Mutating a minibinder against an annelid MD-2-related protein

The binder covers a patch of hydrophobic strand residues, bordered by loops that carry charged, polar and aromatic side chains. This surface belongs to an MD-2-related lipid-recognition domain-containing protein from Annelida, and the 67-residue minibinder meets it mainly with helices 3 and 4. Every structure and outcome here is a computer prediction, not a measurement.

Target sequence: VKRVVIPGCETTDICILTRGHNASFEIDFIPSETVSSATAVVHGIIDHIPVPFGIDNPNACVKSGLTCPLEAGKFYTYTTTLFIKEQYPALRLIVKWELQDSAKKDILCILLGAEIR

Starting binder, the initial running best: NFFEEAEELFEKFENNPELLKSSEASRIFARLFQLLGQMLDKYENSPEVEEYVEEFEELYREFRRLR

Folding the sequences together gives this model.
């Protein structure tokens, strides 16, 4: 991972996720191997325990700024959007966002401190 | 049933307030968080789910205060 861009969160350790709004993410990376498929896997970590979190589009090869296959050594930008439901509990958590290949090996993994408001 | 499991987990804290100080509380909160997410996915704008979310927030805030 070369860079993570989250509009409104570039300068802080904790990103504010506002209920009722979308949160957008851009992740710049250079894969070390050819990637034929990529699946987004997301967890919300509360008090050190990861909780699986479903997203609308887990297929990172479509509608995410990527077209598979990805070439090793080339620069790519993964983009994604997460809608924060109005009724979610307000709390601080760590968001773990992974892109995994077909063998469930991480292509990238980011950890983001967040607070749902 | 999501509601029955959530009620059982909240009841554990009611029956043993000292549980909030233990490491087991973390597992209970993680399961509750997952259940609430599943309820919110299935039951949009439910007042009953909203009450569970509020109870979770109060207990989790207390848990964090004690840590």
């Amino acid at each position: 991972v070369k860079r993570v861009v989250i509009p409104g969160c570039e300068t802080t350790d904790i990103c504010i996720l506002t209920r009722g709004h979308n949160a957008s993410f851009e992740i710049d990376f250079i894969p070390s191997e050819t990637v034929s498929s990529a699946t987004a896997v997301v967890h919300g970590i509360i008090d050190h325990i990861p909780v699986p979190f479903g997203i609308d589009n887990p297929n990172a090869c479509v509608k995410s700024g990527l077209t598979c296959p990805l070439e090793a050594g080339k620069f790519y930008t993964y983009t994604t959007t997460l809608f924060i439901k109005e009724q979610y509990p307000a709390l601080r958590l760590i968001v773990k966002w992974e892109l995994q290949d077909s063998a469930k090996k991480d292509i990238l993994c980011i950890l983001l401190g967040a607070e749902i408001r | 049933n999501f509601f029955e499991e959530a009620e059982e987990l909240f009841e554990k804290f009611e029956n043993n307030p000292e549980l909030l100080k233990s490491s087991e509380a973390s597992r209970i909160f993680a399961r509750l968080f997952q259940l609430l997410g599943q309820m919110l996915d299935k039951y949009e704008n439910s007042p009953e789910v909203e009450e569970y979310v509020e109870e979770f927030e109060e207990l989790y805030r207390e848990f964090r205060r004690l840590r």

What do R27Q and L40F do? In helix 3, binder Arg27 rests on target Ile49, and Leu40 on target Gln87 and Tyr88.

Result: The predicted effect is negative. Both positions keep their partners and binder Phe33 gains target Phe53, so the contacts do not explain the decline.

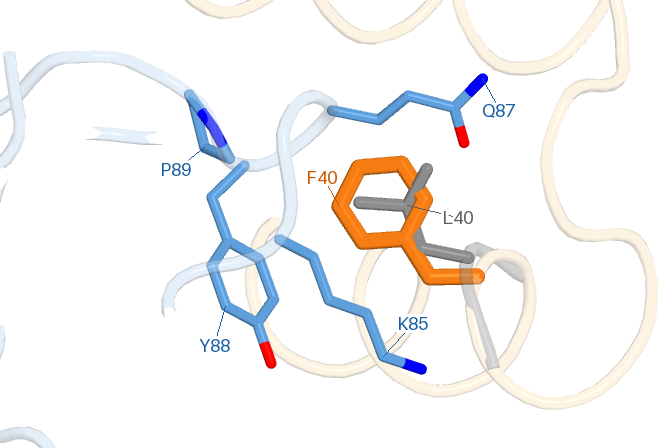
L40F, with the old side chain gray, the new one orange, and target residues including Gln87 and Tyr88 blue. In every panel, a dashed line is a polar contact in that particular model; some don't hold up in repeat predictions, and the text doesn't count them.

How does a design with S26H, Q34Y, E50N and E57N fare? Binder Ser26 hydrogen-bonds to target Asp47, Gln34 meets target Val51, and Glu50 grazes target Gln87. Binder Glu57 forms a salt bridge with target Arg19 and a hydrogen bond to the target's Ala90 backbone.

Result: The predicted effect is strongly negative, with no reliable placement of the binder. Losing the Glu57 charge may contribute.

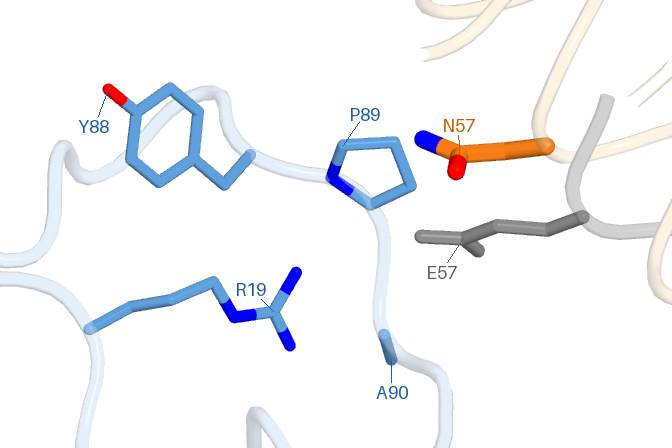
E57N beside target Arg19, Pro89 and Ala90.

What follows from F29L, F33E, Q34V and F63L? Binder Phe33 sits among target Ile46, Val51, Pro89, Leu91 and Leu93. Binder Phe29 brushes target Ile46, while Gln34 and Phe63 touch target Val51 and Asp47, respectively.

Result: A large negative effect is predicted, and the docking is uncertain. Burying a carboxylate in that hydrophobic cluster is a likely cost.

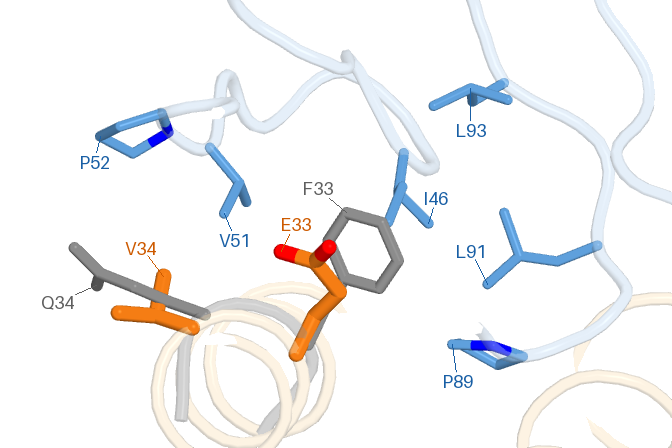
F33E and Q34V among target Ile46, Val51, Pro89 and Leu93.

What if A30F and Q34F add two rings to helix 3? Binder Ala30 lies against target Ile49, and Gln34 against target Val51.

Result: The predicted effect is sharply negative, and no convincing complex forms. The rings may hold the helix away from the target's strand.

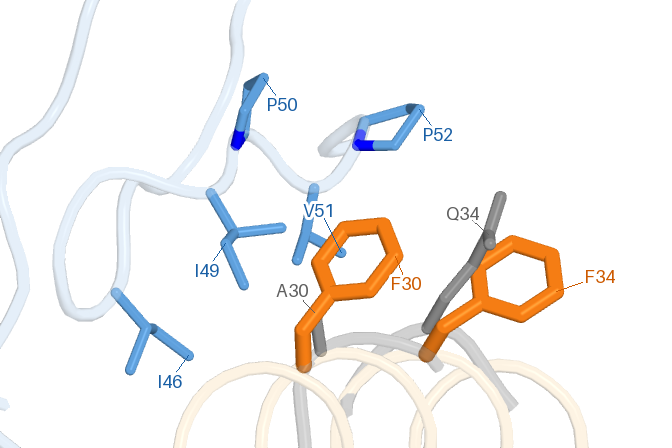
A30F and Q34F facing target Ile49 and Val51.

How do S26G, A30R, N45T and E50S compare with the running best? Binder Ser26 and Ala30 contact target Asp47 and Ile49. Binder Asn45, in a loop, makes a backbone hydrogen bond with target Gln87, which binder Glu50 just reaches.

Result: Their predicted effect is heavily negative, leaving the interface unresolved. Glycine may loosen the helix, and arginine may crowd a nonpolar contact.

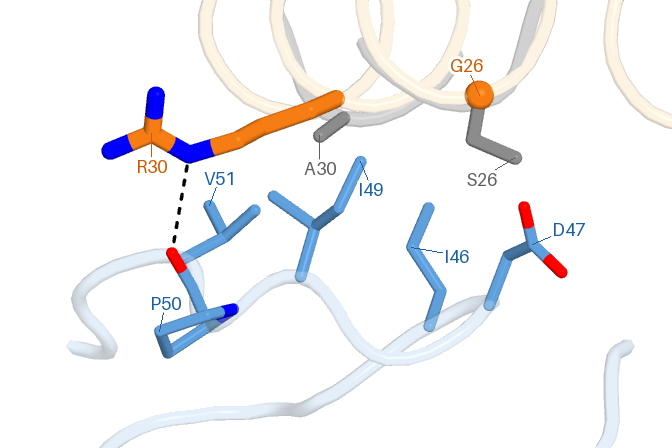
A30R and S26G near target Asp47 and Ile49.

What happens with A30I, D41P, N45D and Y60F? Binder Asp41 forms a salt bridge with target Lys85, while binder Ala30, Asn45 and Tyr60 meet target Ile49, Gln87 and Leu91, respectively.

Result: The design has a large negative predicted effect and no dependable geometry. Proline removes the charge and may distort helix 3, though its share cannot be separated.

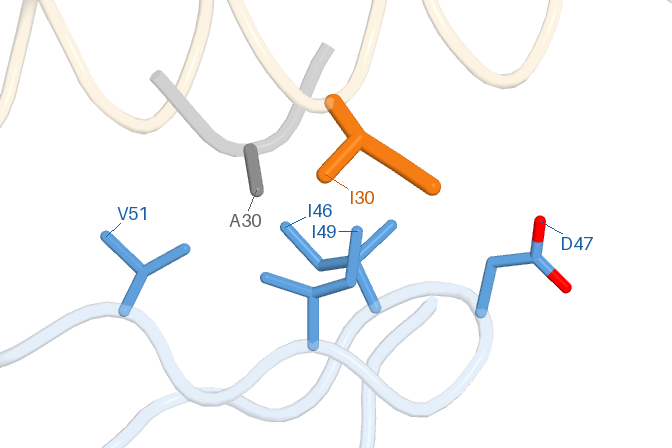
A30I beside target Ile46, Ile49 and Val51.

Where do A30L, Q34L, F63H and R67N lead? Binder Ala30, Gln34 and Phe63 touch target Ile49, Val51 and Asp47, respectively, and binder Arg67 has no lasting partner.

Result: The predicted effect is strongly negative, and new contacts cannot be assigned. Leucine suits a greasy strand chemically, so its size at binder position 30 may be the difficulty.

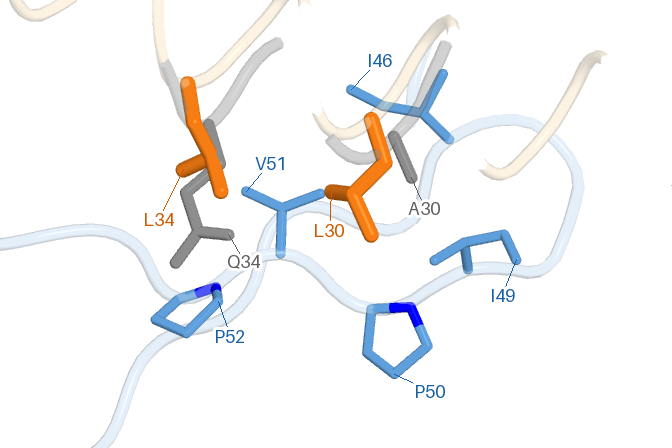
A30L and Q34L opposite target Ile49 and Val51.

What comes of pairing A30T with E57R? Binder Ala30 adjoins target Ile49, and Glu57, in helix 4, pairs with target Arg19.

Result: The pair has a steeply negative predicted effect, without a settled binding mode. Repulsion between the two arginines is a plausible cause.

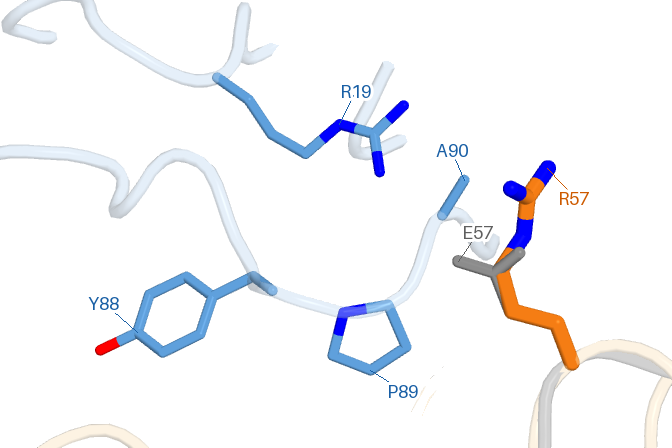
E57R, overlaid on the earlier design's pose, near target Arg19 and Ala90.

How about S26Y, Q34L, N45S and V53Q? In that order, the original binder residues contact target Asp47, Val51, Gln87 and Pro89.

Result: Here the predicted effect is very negative, and the binder's position is unclear. Tyrosine may be too bulky for serine's place, and polar glutamine may suit the proline ring less than valine does.

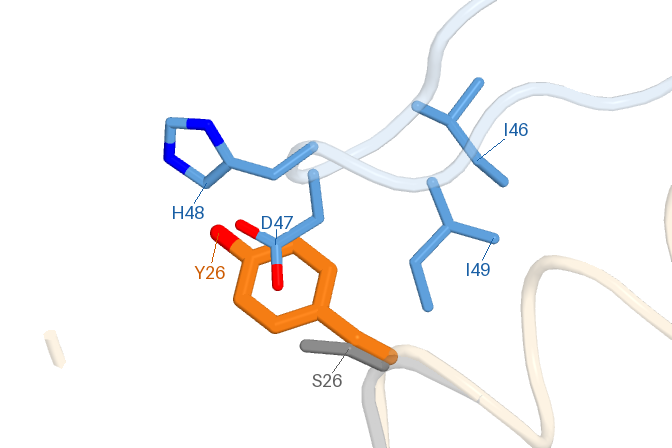
S26Y, superimposed on the earlier design's pose, near target Asp47 and Ile49.

What do F29Y and E57D change? Binder Phe29 skims target Ile46, and Glu57 engages target Arg19, Pro89 and Ala90.

Result: Although both mutations are conservative, the predicted effect is strongly negative, with no trustworthy complex. Aspartate may be too short to reach glutamate's partners, but the added tyrosine hydroxyl could also matter.

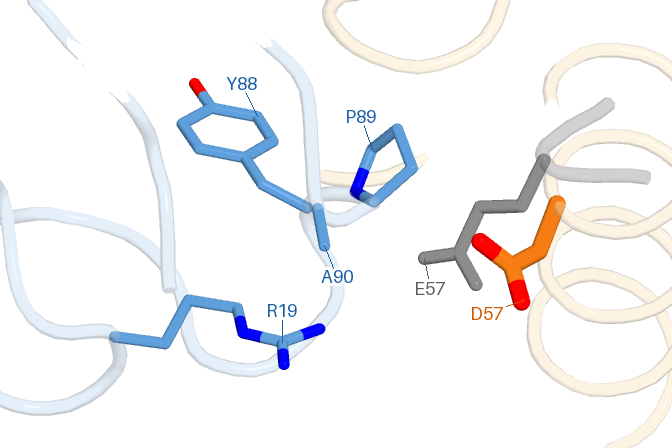
E57D with target Arg19, Pro89 and Ala90.

How does the binder respond to N45F, V53I, F56L and E57L? Its Asn45 bonds to target Gln87. Its Val53, Phe56 and Glu57 gather around target Pro89, with Glu57 also bridging to target Arg19.

Result: A large negative effect is predicted, and the arrangement is uncertain. Leucine cannot make glutamate's polar bonds, and the fit around the proline may also suffer.

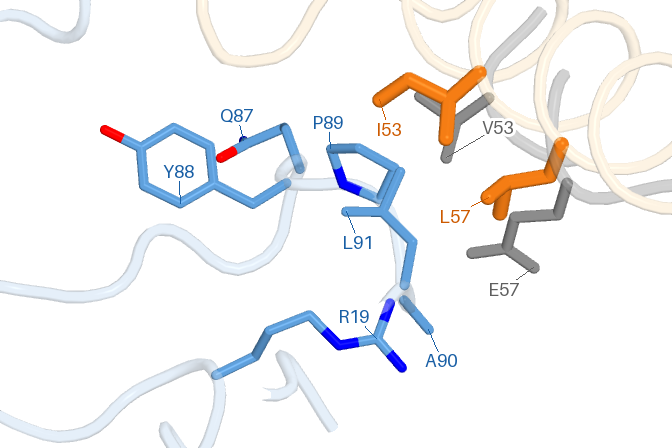
E57L and V53I near target Arg19 and Pro89.

What do Y60L and F63R do in helix 4? Binder Tyr60 leans on target Leu91, and Phe63 on target Asp47.

Result: The predicted effect is negative, although binder Arg63 forms a salt bridge with target Asp47, Leu60 retains target Leu91, and Ser26 gains target Ile49. These contacts may not repay the loss of two aromatic rings.

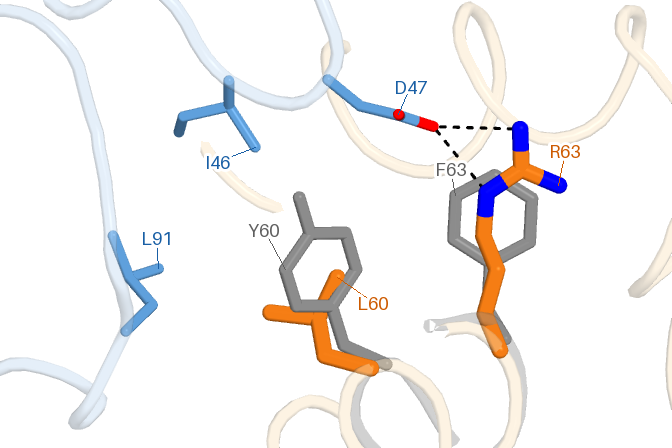
Y60L and F63R beside target Asp47 and Leu91.

What happens with G37L and R64K? Neither binder Gly37, in helix 3, nor Arg64, in helix 4, touches the target consistently.

Result: The predicted effect is strongly positive, and both mutations enter the running best. Binder Leu37 nestles against target Phe53 and Tyr88, Lys64 forms a salt bridge with target Asp47, and Ser46 gains a backbone hydrogen bond with target Gln87. Leucine probably fills a gap and steadies the helix, though neither mutation is tested alone.

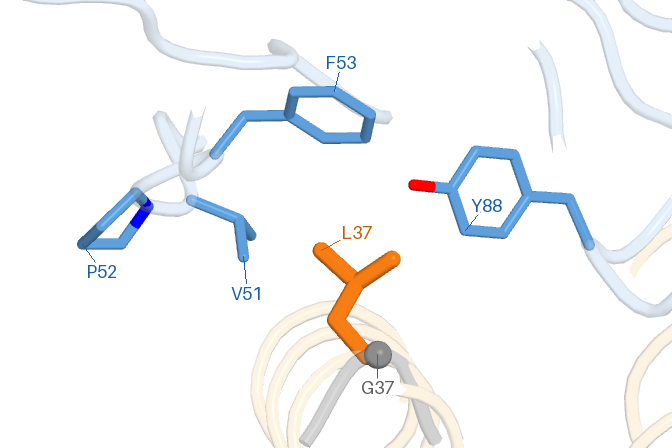
G37L next to target Phe53 and Tyr88.

On this running best, what do R27I and L36K do? Binder Arg27 lies along target Ile49, while binder Leu36 has no regular target partner.

Result: The predicted effect is sharply negative, and the binder finds no clear seat. Lysine may disturb packing between the binder's own helices, but the contacts do not settle this.

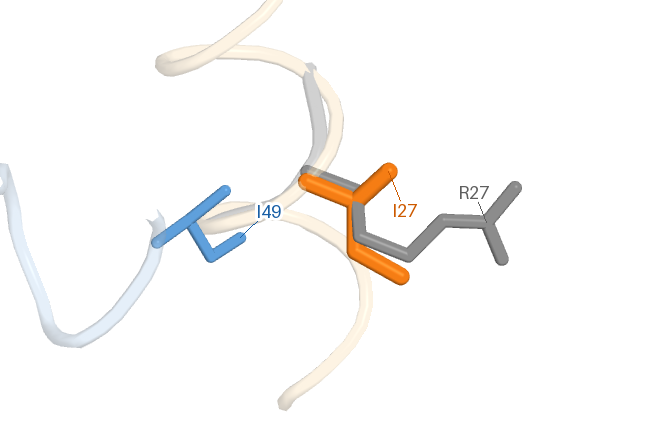
R27I, placed on the earlier design's pose, beside target Ile49.

How does a design with F29A, A30M, L40M and E57H compare? Binder Phe29 grazes target Ile46, Ala30 meets target Ile49, and Glu57 holds target Arg19, Pro89 and Ala90. Binder Leu40 touches target Gln87 and Tyr88 and has a backbone hydrogen bond with target Lys85.

Result: Its predicted effect is heavily negative, with no well-defined interface. Crowding at binder position 30 and loss of the glutamate are again plausible causes.

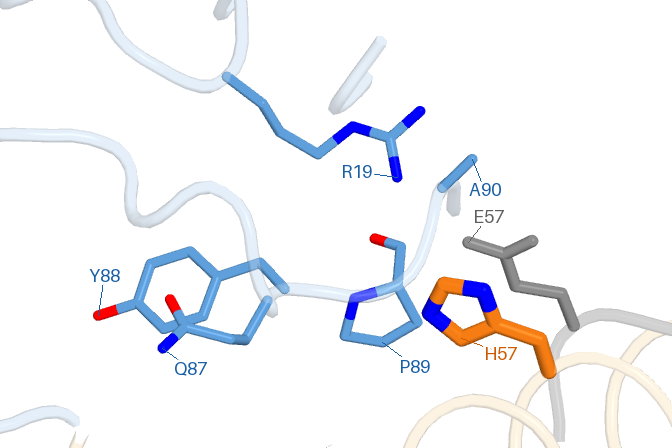
E57H near target Arg19, Pro89 and Ala90.

What follows from Q34E, L40I, E44P and E58R? Binder Gln34 touches target Val51, and Leu40 meets target Lys85, Gln87 and Tyr88. Binder Glu44, in a loop, brushes target Gln87, while binder Glu58 makes no stable target contact.

Result: The predicted effect is positive, and all four join the running best. Binder Glu34, Ile40 and Pro44 keep the same side-chain contacts, Arg58 stays uninvolved, and the backbone bond to target Lys85 disappears. These contacts do not explain the gain, though proline may stiffen the loop.

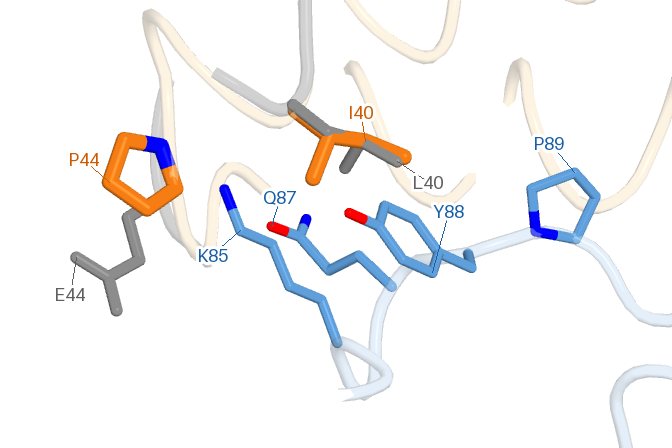
L40I and E44P beside target Lys85, Gln87 and Tyr88.

The best design overall carries Q34E, G37L, L40I, E44P, E58R and R64K, and its predicted effect relative to the start is strongly positive. In its confidently modelled interface, binder Arg67 rather than Lys64 pairs with target Asp47.

Final binder: NFFEEAEELFEKFENNPELLKSSEASRIFARLFELLLQMIDKYPNSPEVEEYVEEFERLYREFKRLR

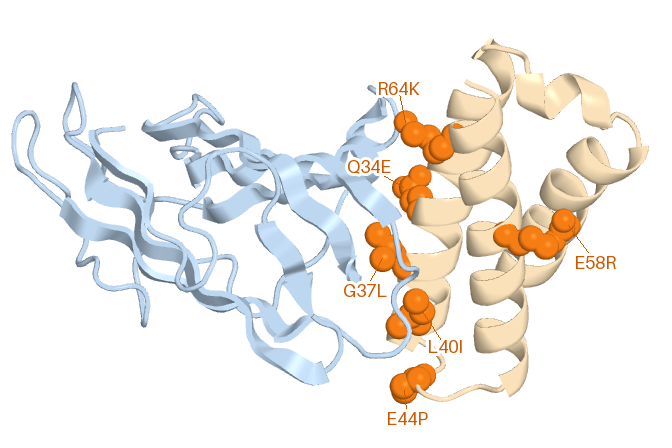
The whole final complex, with the target pale blue, the binder pale orange, and side chains that differ from the start as orange spheres.

The predictions favor a hydrophobic center: binder Phe33 among target Ile46, Val51, Pro89 and Leu93, Leu37 against target Phe53 and Tyr88, and a small Ala30 against target Ile49. An aliphatic residue at binder position 40 covers target Gln87 and Tyr88, while binder Val53, Phe56 and Tyr60 cover target Pro89 and Leu91.

Around this center they favor matched polar partners: binder Glu57 for target Arg19 and the Ala90 backbone, Asp41 for target Lys85, and Ser26 plus a basic residue for target Asp47. They argue against enlarging binder Ala30, replacing Glu57, charging position 33, or removing the rings at 60 and 63 together, although each warning comes from designs with several mutations.